The surface this binder covers on RimI, the ribosomal protein S18 acetylase from Roseobacteraceae, centres on a strand near the N-terminus. An acidic loop and one face of a helix lie nearby, so the site offers backbone hydrogen bonds, nonpolar side chains and charges of both signs.

The target sequence is: MRHPFFIRPAQRDDRDALNRLFSASYPELLPQDYDAEVLEGALPLITRAQDALLTSGTYFLAECAETDEVVGAGGWTDFGPLRGAGDAHQGHVRHVATRADWLRRGVAKALIEVTLASAGAHGMTKLSCMSTHTAQAFYRMMGFSEQGEVELTLAPGVHFPAVQMQMALN

The starting design, a 76-residue minibinder, is: MNKNLKGSLRVKRIKSSDGSYIKLKFTLENKNGKKANFYAIIDADLDDEDSFKAFFEKYKDKIKKLILIAIKLLEQ

Computed backbone of the complex, before any changes:
């Protein structure tokens, strides 16, 4: 039997639940593809929810129907980590996570589908994503194409390898 | 928000390699055309009235909570 879940927009009050989600997800999943030294610097930063996302109206949560626990999150914004005023119709996929024990249950797929529909409804014609190496195959399955390796600067002296990916919205 | 809200439900059957499931999209819209959505991904059978009815009966309080969240978003 499938485990039913609900998807809803995030709210400011979801900060602690999202921090728990990120702290349960990234330390479990990322060591398969990242060295300990990289993660030591990155994990304190990437496990914290960003207020701008929680108030955006375009960042979503997946909640287990039985327990109300947050088991996934993701969304988009029309502002992102990349510079570029000339890309007014380019949205940015933001801060996607799925709890490890909820993998392969359709949570990330449903979140990205909601994200694509939301971005299209807001007039975006393409989405960019700064994917972890761990999530790269998932984004490819969803229709994103690799644009190249990048190194994110999360804070002064804290760097994180990623893959820039992009998808056209029809 | 003292005005009536428009509500709609869209139902979509999804097939996958490990079976089929239902995606429900709940939309609330205020008088200004602003919308708020939430979704349910459920293991129910549209051809089985009892399974679909059981979902709504089991999760009615959760759906009510999500409607209230959607109303708050429309007030912003």
């Amino acid at each position: 039997m499938r485990h039913p879940f609900f998807i809803r927009p995030a709210q400011r009050d979801d900060r602690d639940a999202l921090n728990r989600l990120f702290s349960a997800s990234y330390p479990e999943l990322l060591p398969q593809d990242y060295d300990a030294e990289v993660l030591e610097g990155a994990l304190p930063l990437i496990t914290r929810a960003q207020d701008a996302l929680l108030t955006s109206g375009t960042y979503f949560l997946a909640e287990c129907a039985e327990t109300d626990e947050v088991v996934g999150a993701g969304g988009w914004t029309d502002f992102g980590p990349l510079r570029g005023a000339g890309d007014a119709h380019q949205g940015h996929v933001r801060h996607v996570a799925t709890r490890a024990d909820w993998l392969r249950r359709g949570v990330a797929k449903a979140l990205i589908e909601v994200t694509l529909a939301s971005a299209g409804a807001h007039g975006m014609t393409k989405l960019s994503c700064m994917s972890t190496h761990t999530a790269q195959a998932f984004y490819r399955m969803m229709g994103f194409s690799e644009q190249g390796e990048v190194e994110l600067t999360l804070a002064p002296g804290v760097h994180f390898p990623a893959v820039q990916m992009q998808m056209a919205l029809n | 928000m003292n005005k009536n809200l428009k509500g709609s439900l869209r139902v979509k059957r999804i097939k996958s390699s490990d079976g089929s499931y239902i995606k429900l999209k709940f939309t609330l819209e205020n008088k200004n055309g602003k919308k708020a959505n939430f979704y349910a991904i459920i293991d129910a059978d549209l051809d089985d009235e009892d399974s679909f009815k059981a979902f709504f009966e089991k999760y009615k309080d959760k759906i009510k909570k999500l409607i209230l969240i959607a109303i708050k978003l429309l007030e912003q």

The binder's third strand pairs with the target's strand, binder Y39 and I41 forming backbone hydrogen bonds with target I7 and F5. The binder's helix lies across target F6, R8 and P9. Every structure here, and every gain, loss or tie in binding, is a computed estimate rather than a measurement. Each round tests a binder mutation against the baseline, the best design so far, which is initially the starting design.

## Round 1: aspartate at 69

I69D leaves computed binding about the same. In the binder's helix, I69 rests against target R8 and Q11, while the aspartate makes no lasting contact, despite the nearby arginine. The isoleucine's contacts appear to contribute little, and the mutation is not kept.

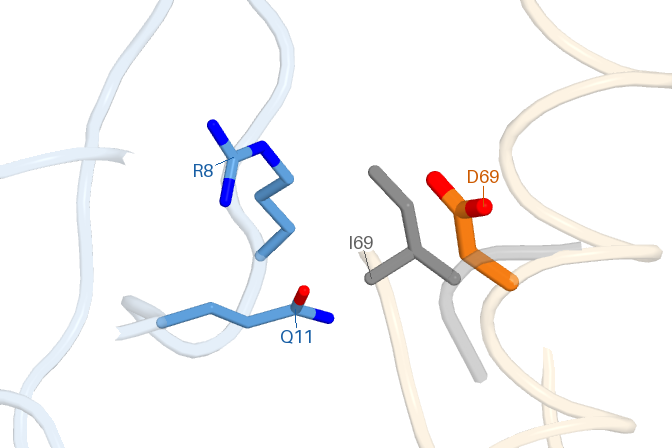
I69D beside target R8 and Q11, with the old side chain in gray, the new one in orange and target residues in blue. In every panel, a dashed line is a polar contact in that particular model; the text goes by what most predictions agree on, which may be fewer bonds.

## Round 2: glutamine at 21

With Y21Q, the design is about as likely to bind as the baseline, by the model. Y21, on the binder's second strand, lies against target R2, and glutamine does likewise. An aromatic ring seems unnecessary for this contact. The baseline stands.

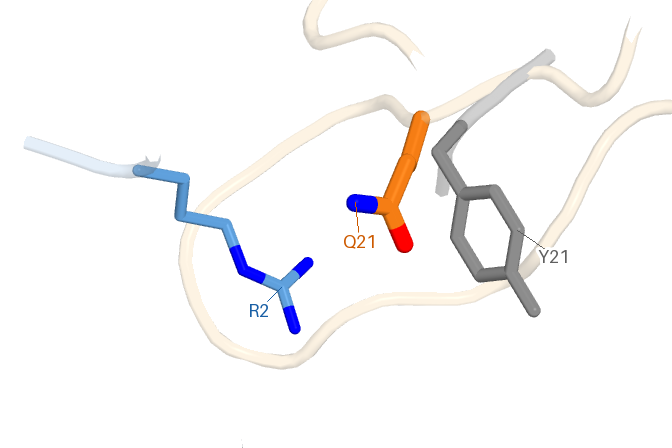
Y21Q beside target R2.

## Round 3: glutamine at 69

I69Q makes no appreciable difference to computed binding. The glutamine gives up the isoleucine's contact with target R8 but touches Q11 and forms a hydrogen bond with it. A hydrogen bond near the edge of an interface competes with water, which may explain why it brings no gain. I69 stays.

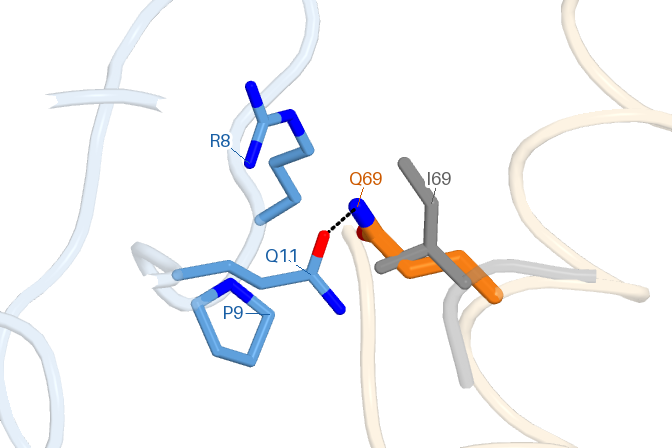
I69Q with target R8, P9 and Q11.

## Round 4: glutamine at 38

F38Q sends computed binding sharply down. F38 sits on the binder's third strand, next to the paired backbone, and leans on target R8. Glutamine still reaches R8, though binder I41 loses touch with target I7. A flexible polar side chain may be a poor substitute for a flat nonpolar ring here. The mutation is dropped.

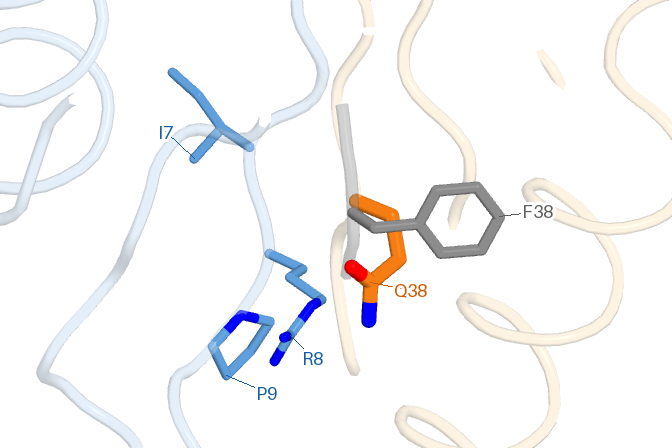
F38Q with target I7, R8 and P9.

## Round 5: tyrosine at 38

The F38Y design is far less likely to bind, by the model. Tyrosine keeps the contact with target R8 and adds P9, while binder I41 again parts from target I7. The contacts alone do not explain so large a fall. Since the ring is preserved, the position may lack room for the hydroxyl or, as glutamine also suggests, disfavor polar groups. F38 is retained.

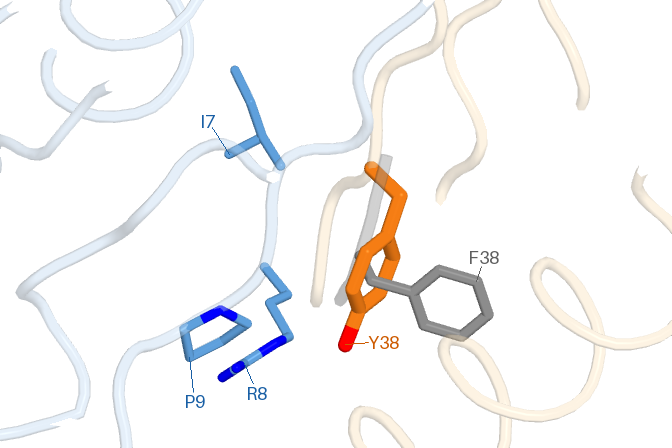
F38Y with target I7, R8 and P9.

## Round 6: leucine at 21

Computed binding holds roughly steady with Y21L. Leucine only grazes target R2, where the tyrosine lies against it. Together with Y21Q, this suggests that the R2 contact carries little weight. The baseline is unchanged.

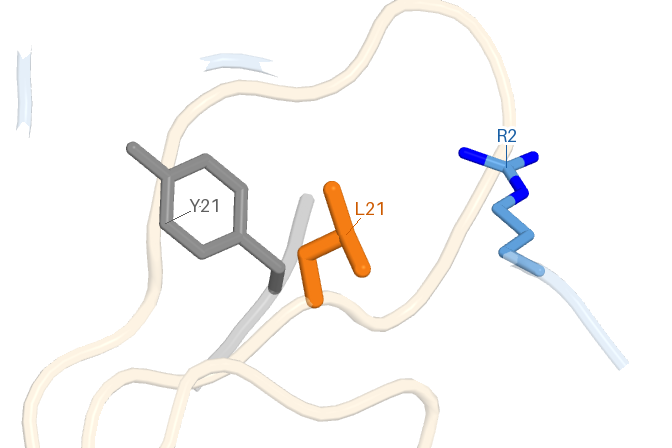
Y21L beside target R2.

## Round 7: glutamate at 58

K58E leaves the design about as likely to bind, by the model. K58, in the binder's helix, forms a salt bridge with target E66, whereas glutamate finds no regular partner. Binder Y59 also loses its hydrogen bond to E66, and binder Y21 its contact with target R2. These interactions seem dispensable, as solvent-exposed polar pairs often are. K58 stays.

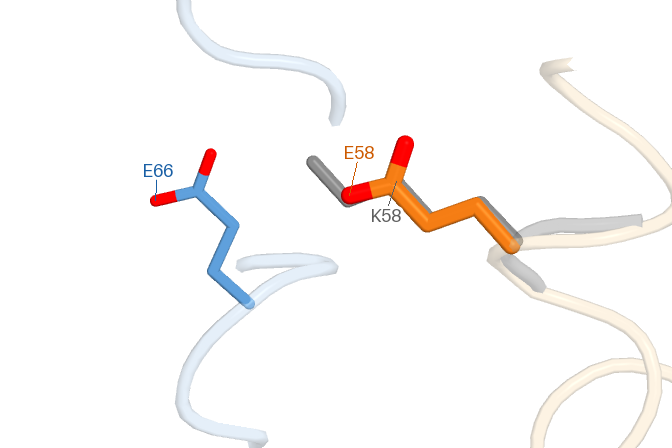
K58E beside target E66.

## Round 8: tyrosine at 73

Computed binding goes down with L73Y. Near the end of the binder's helix, L73 rests on target P9, and tyrosine makes no sustained contact with the target. Aromatic rings often stack well on proline, but this one may be too bulky or rigid to settle there. It is not carried forward.

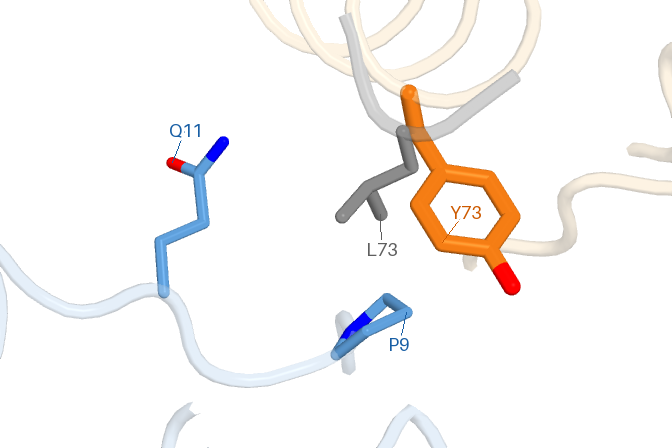
L73Y with target P9 and Q11.

## Round 9: glutamine at 73

L73Q has little effect on computed binding. Like leucine, glutamine lies against target P9. Its methylene groups plausibly supply enough nonpolar surface, so the side chain need not be wholly hydrophobic. The baseline keeps L73.

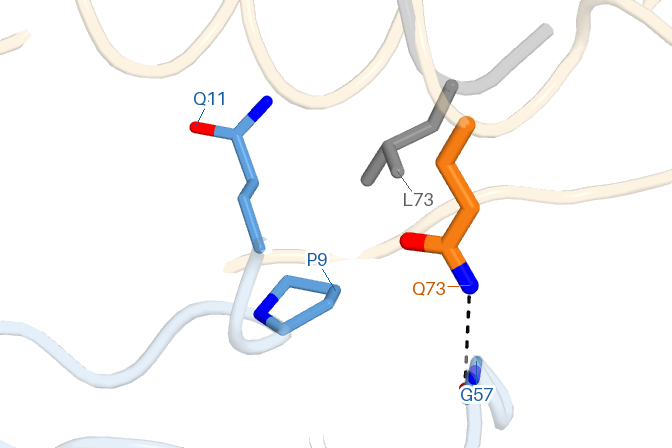
L73Q with target P9, Q11 and G57.

## Round 10: arginine at 73

By the model, L73R is about as likely to bind as the baseline, and it is not adopted. Arginine preserves the contact with target P9, so position 73 seems to care more about reaching the proline than about charge. Binder I41 loses its contact with target I7 here too, which suggests that this loss alone cannot account for the results at position 38.

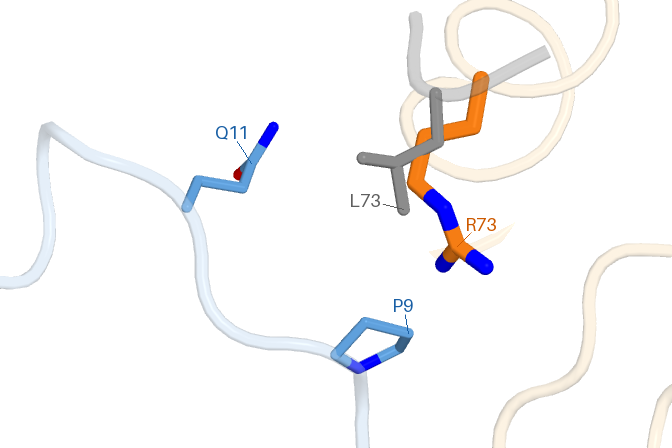
L73R with target P9 and Q11.

## Round 11: valine at 66

L66V makes the design less likely to bind, by the model. From the binder's helix, L66 touches both F6 and R8 of the target, but the shorter valine reaches only R8. New contacts of binder Y59 with target E66 and binder K62 with target E63 do not compensate. Lost coverage of F6 is a likely cause, perhaps along with valine's weaker preference for helices. The mutation is discarded.

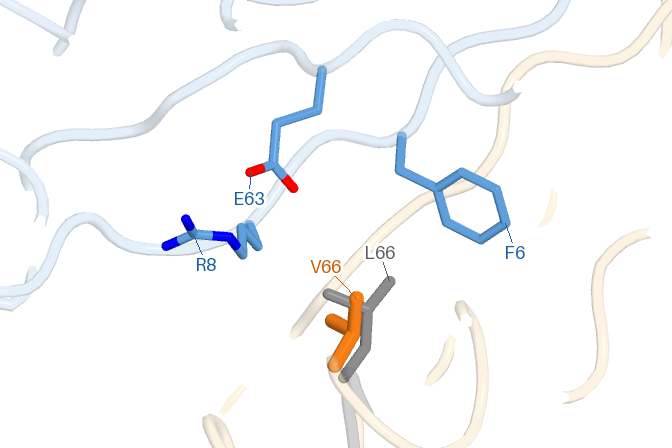
L66V with target F6, R8 and E63.

## Round 12: proline at 62

With K62P, computed binding stays about level. In the binder's helix, K62 touches target F6 and forms salt bridges with E63 and D68. Proline keeps only the F6 contact, while binder F55 gains a contact with target P4 and binder Y59 with target E66. These may offset the lost charge pairs, or the pairs may matter little. Proline usually strains a helix, so the tolerance should be read cautiously. K62 stays.

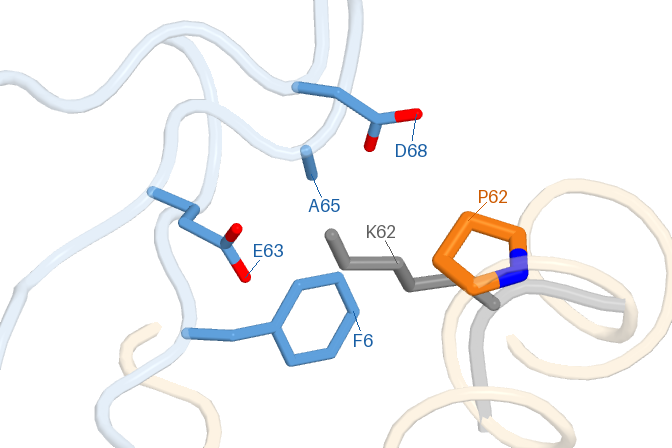
K62P with target F6, E63, A65 and D68.

## Round 13: arginine at 66

Computed binding goes up with L66R. Arginine keeps the leucine's contact with target F6, lies along E63, and forms salt bridges with E63 and D68. It also brings its positive charge close to target R8, which leucine simply touched.

Neighboring binder residues adjust. F38 now reaches target F6, K62 forms a hydrogen bond to the backbone of target E66, and K65 pairs with target D68. Meanwhile, binder F55 and Y59 leave F6, and I41 leaves I7. Arginine probably suits this spot because its long stem covers the ring that valine misses while its tip reaches the acidic patch, outweighing any repulsion from R8. The L66R design becomes the baseline.

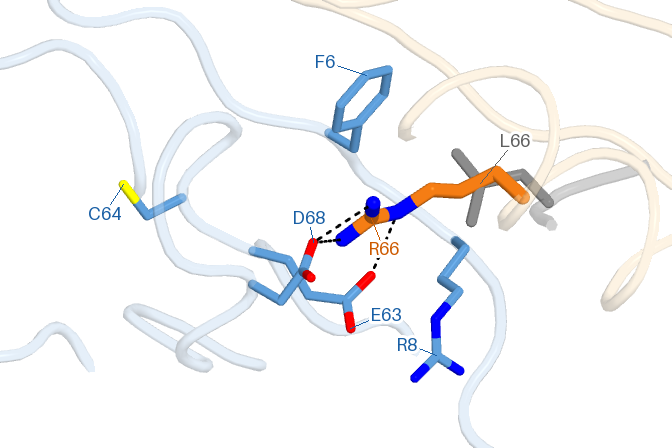
L66R with target F6, R8, E63, C64 and D68.

## Round 14: valine at 63

Added to the new baseline, I63V leaves computed binding essentially unchanged. Both side chains reach target F6 from the binder's helix. Binder F55 regains its contact with F6, while a salt bridge between binder K72 and target D13 is lost. A smaller side chain seems acceptable here as long as it still meets the ring. I63 is retained.

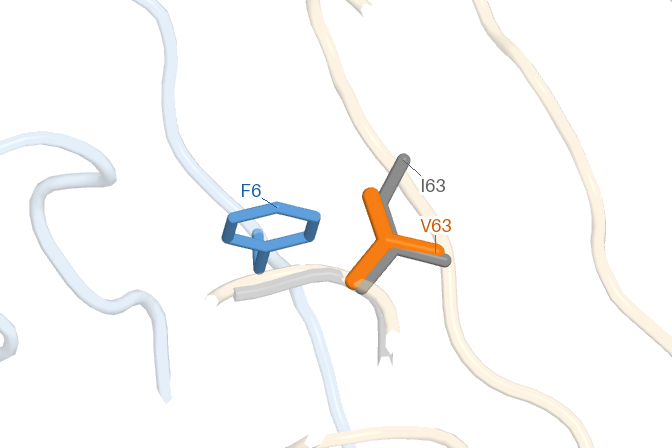
I63V beside target F6.

## Round 15: aspartate at 38

F38D leaves the design far less likely to bind, by the model. In the baseline, F38 touches target F6 and R8. With aspartate, the model cannot place the binder reliably, so no new contacts can be described. A negative charge might seem a good match for R8, but this result, with those for glutamine and tyrosine, points to a need for a nonpolar side chain. The mutation is dropped.

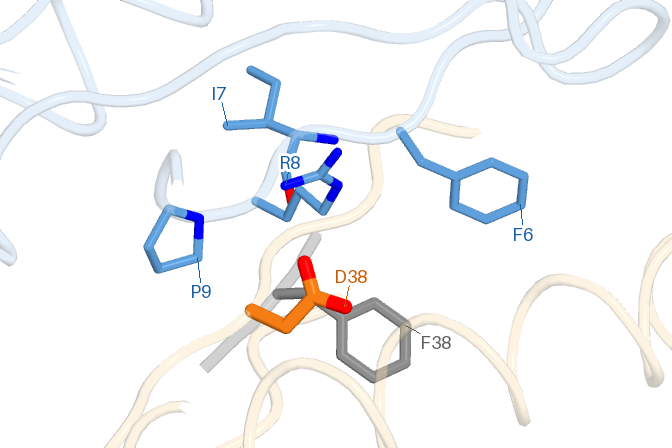
F38D with target F6, I7, R8 and P9.

## Round 16: glutamate at 15

The K15E design is more likely to bind, by the model. Position 15 is on the binder's first strand, and neither lysine nor glutamate there keeps contact with the target. The gains appear in the adjoining binder loop: S17 forms hydrogen bonds to target E113 through its side chain and backbone, and D18 settles against target K109. The effect seems indirect. Reversing the charge may shift the loop or ease its approach to the target's helix, though the contacts do not show how. The mutation is kept.

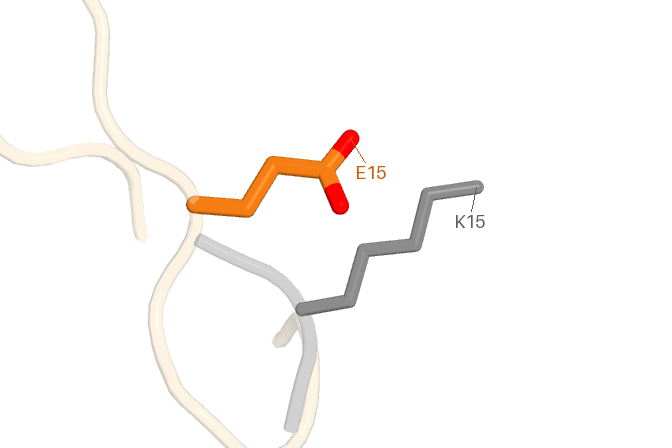
K15E, with the old binder laid onto the new pose and no target residue close enough to be drawn.

## The resulting design

The best design overall carries K15E/L66R. By the model, it is far more likely to bind than the starting design, and its interface is predicted with confidence.

Its sequence is: MNKNLKGSLRVKRIESSDGSYIKLKFTLENKNGKKANFYAIIDADLDDEDSFKAFFEKYKDKIKKRILIAIKLLEQ

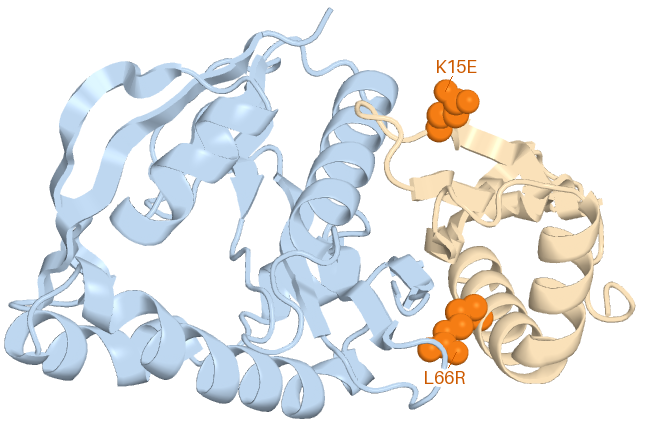
The whole final complex, with the target in pale blue, the binder in pale orange and the side chains that differ from the start as orange spheres.

## What this surface asks of a binder

The predictions favor a nonpolar core built around the target's N-terminal strand. Binder Y39 and I41, never varied here, pair with its backbone, while F38, A40, F55, I63 and the stems of K62 and R66 surround target F6. Phenylalanine is the preferred residue at binder position 38. At 66, the model favors a long, positively charged side chain that covers target F6 and reaches E63 and D68. Glutamate at binder position 15 is favored over lysine, apparently by helping binder S17 and D18 engage target E113 and K109.

The periphery is more forgiving. Binder position 73 accepts leucine, glutamine or arginine against target P9, and the substitutions tried at 21, 58, 62, 63 and 69 change predicted binding little. Y21 was varied only in the starting design, however, and in the final one it also meets the target's helix.

The predictions argue against polar or charged groups at binder position 38, even tyrosine's hydroxyl, against a side chain at 66 too short to reach target F6, and against a bulky ring at 73 that loses touch with target P9.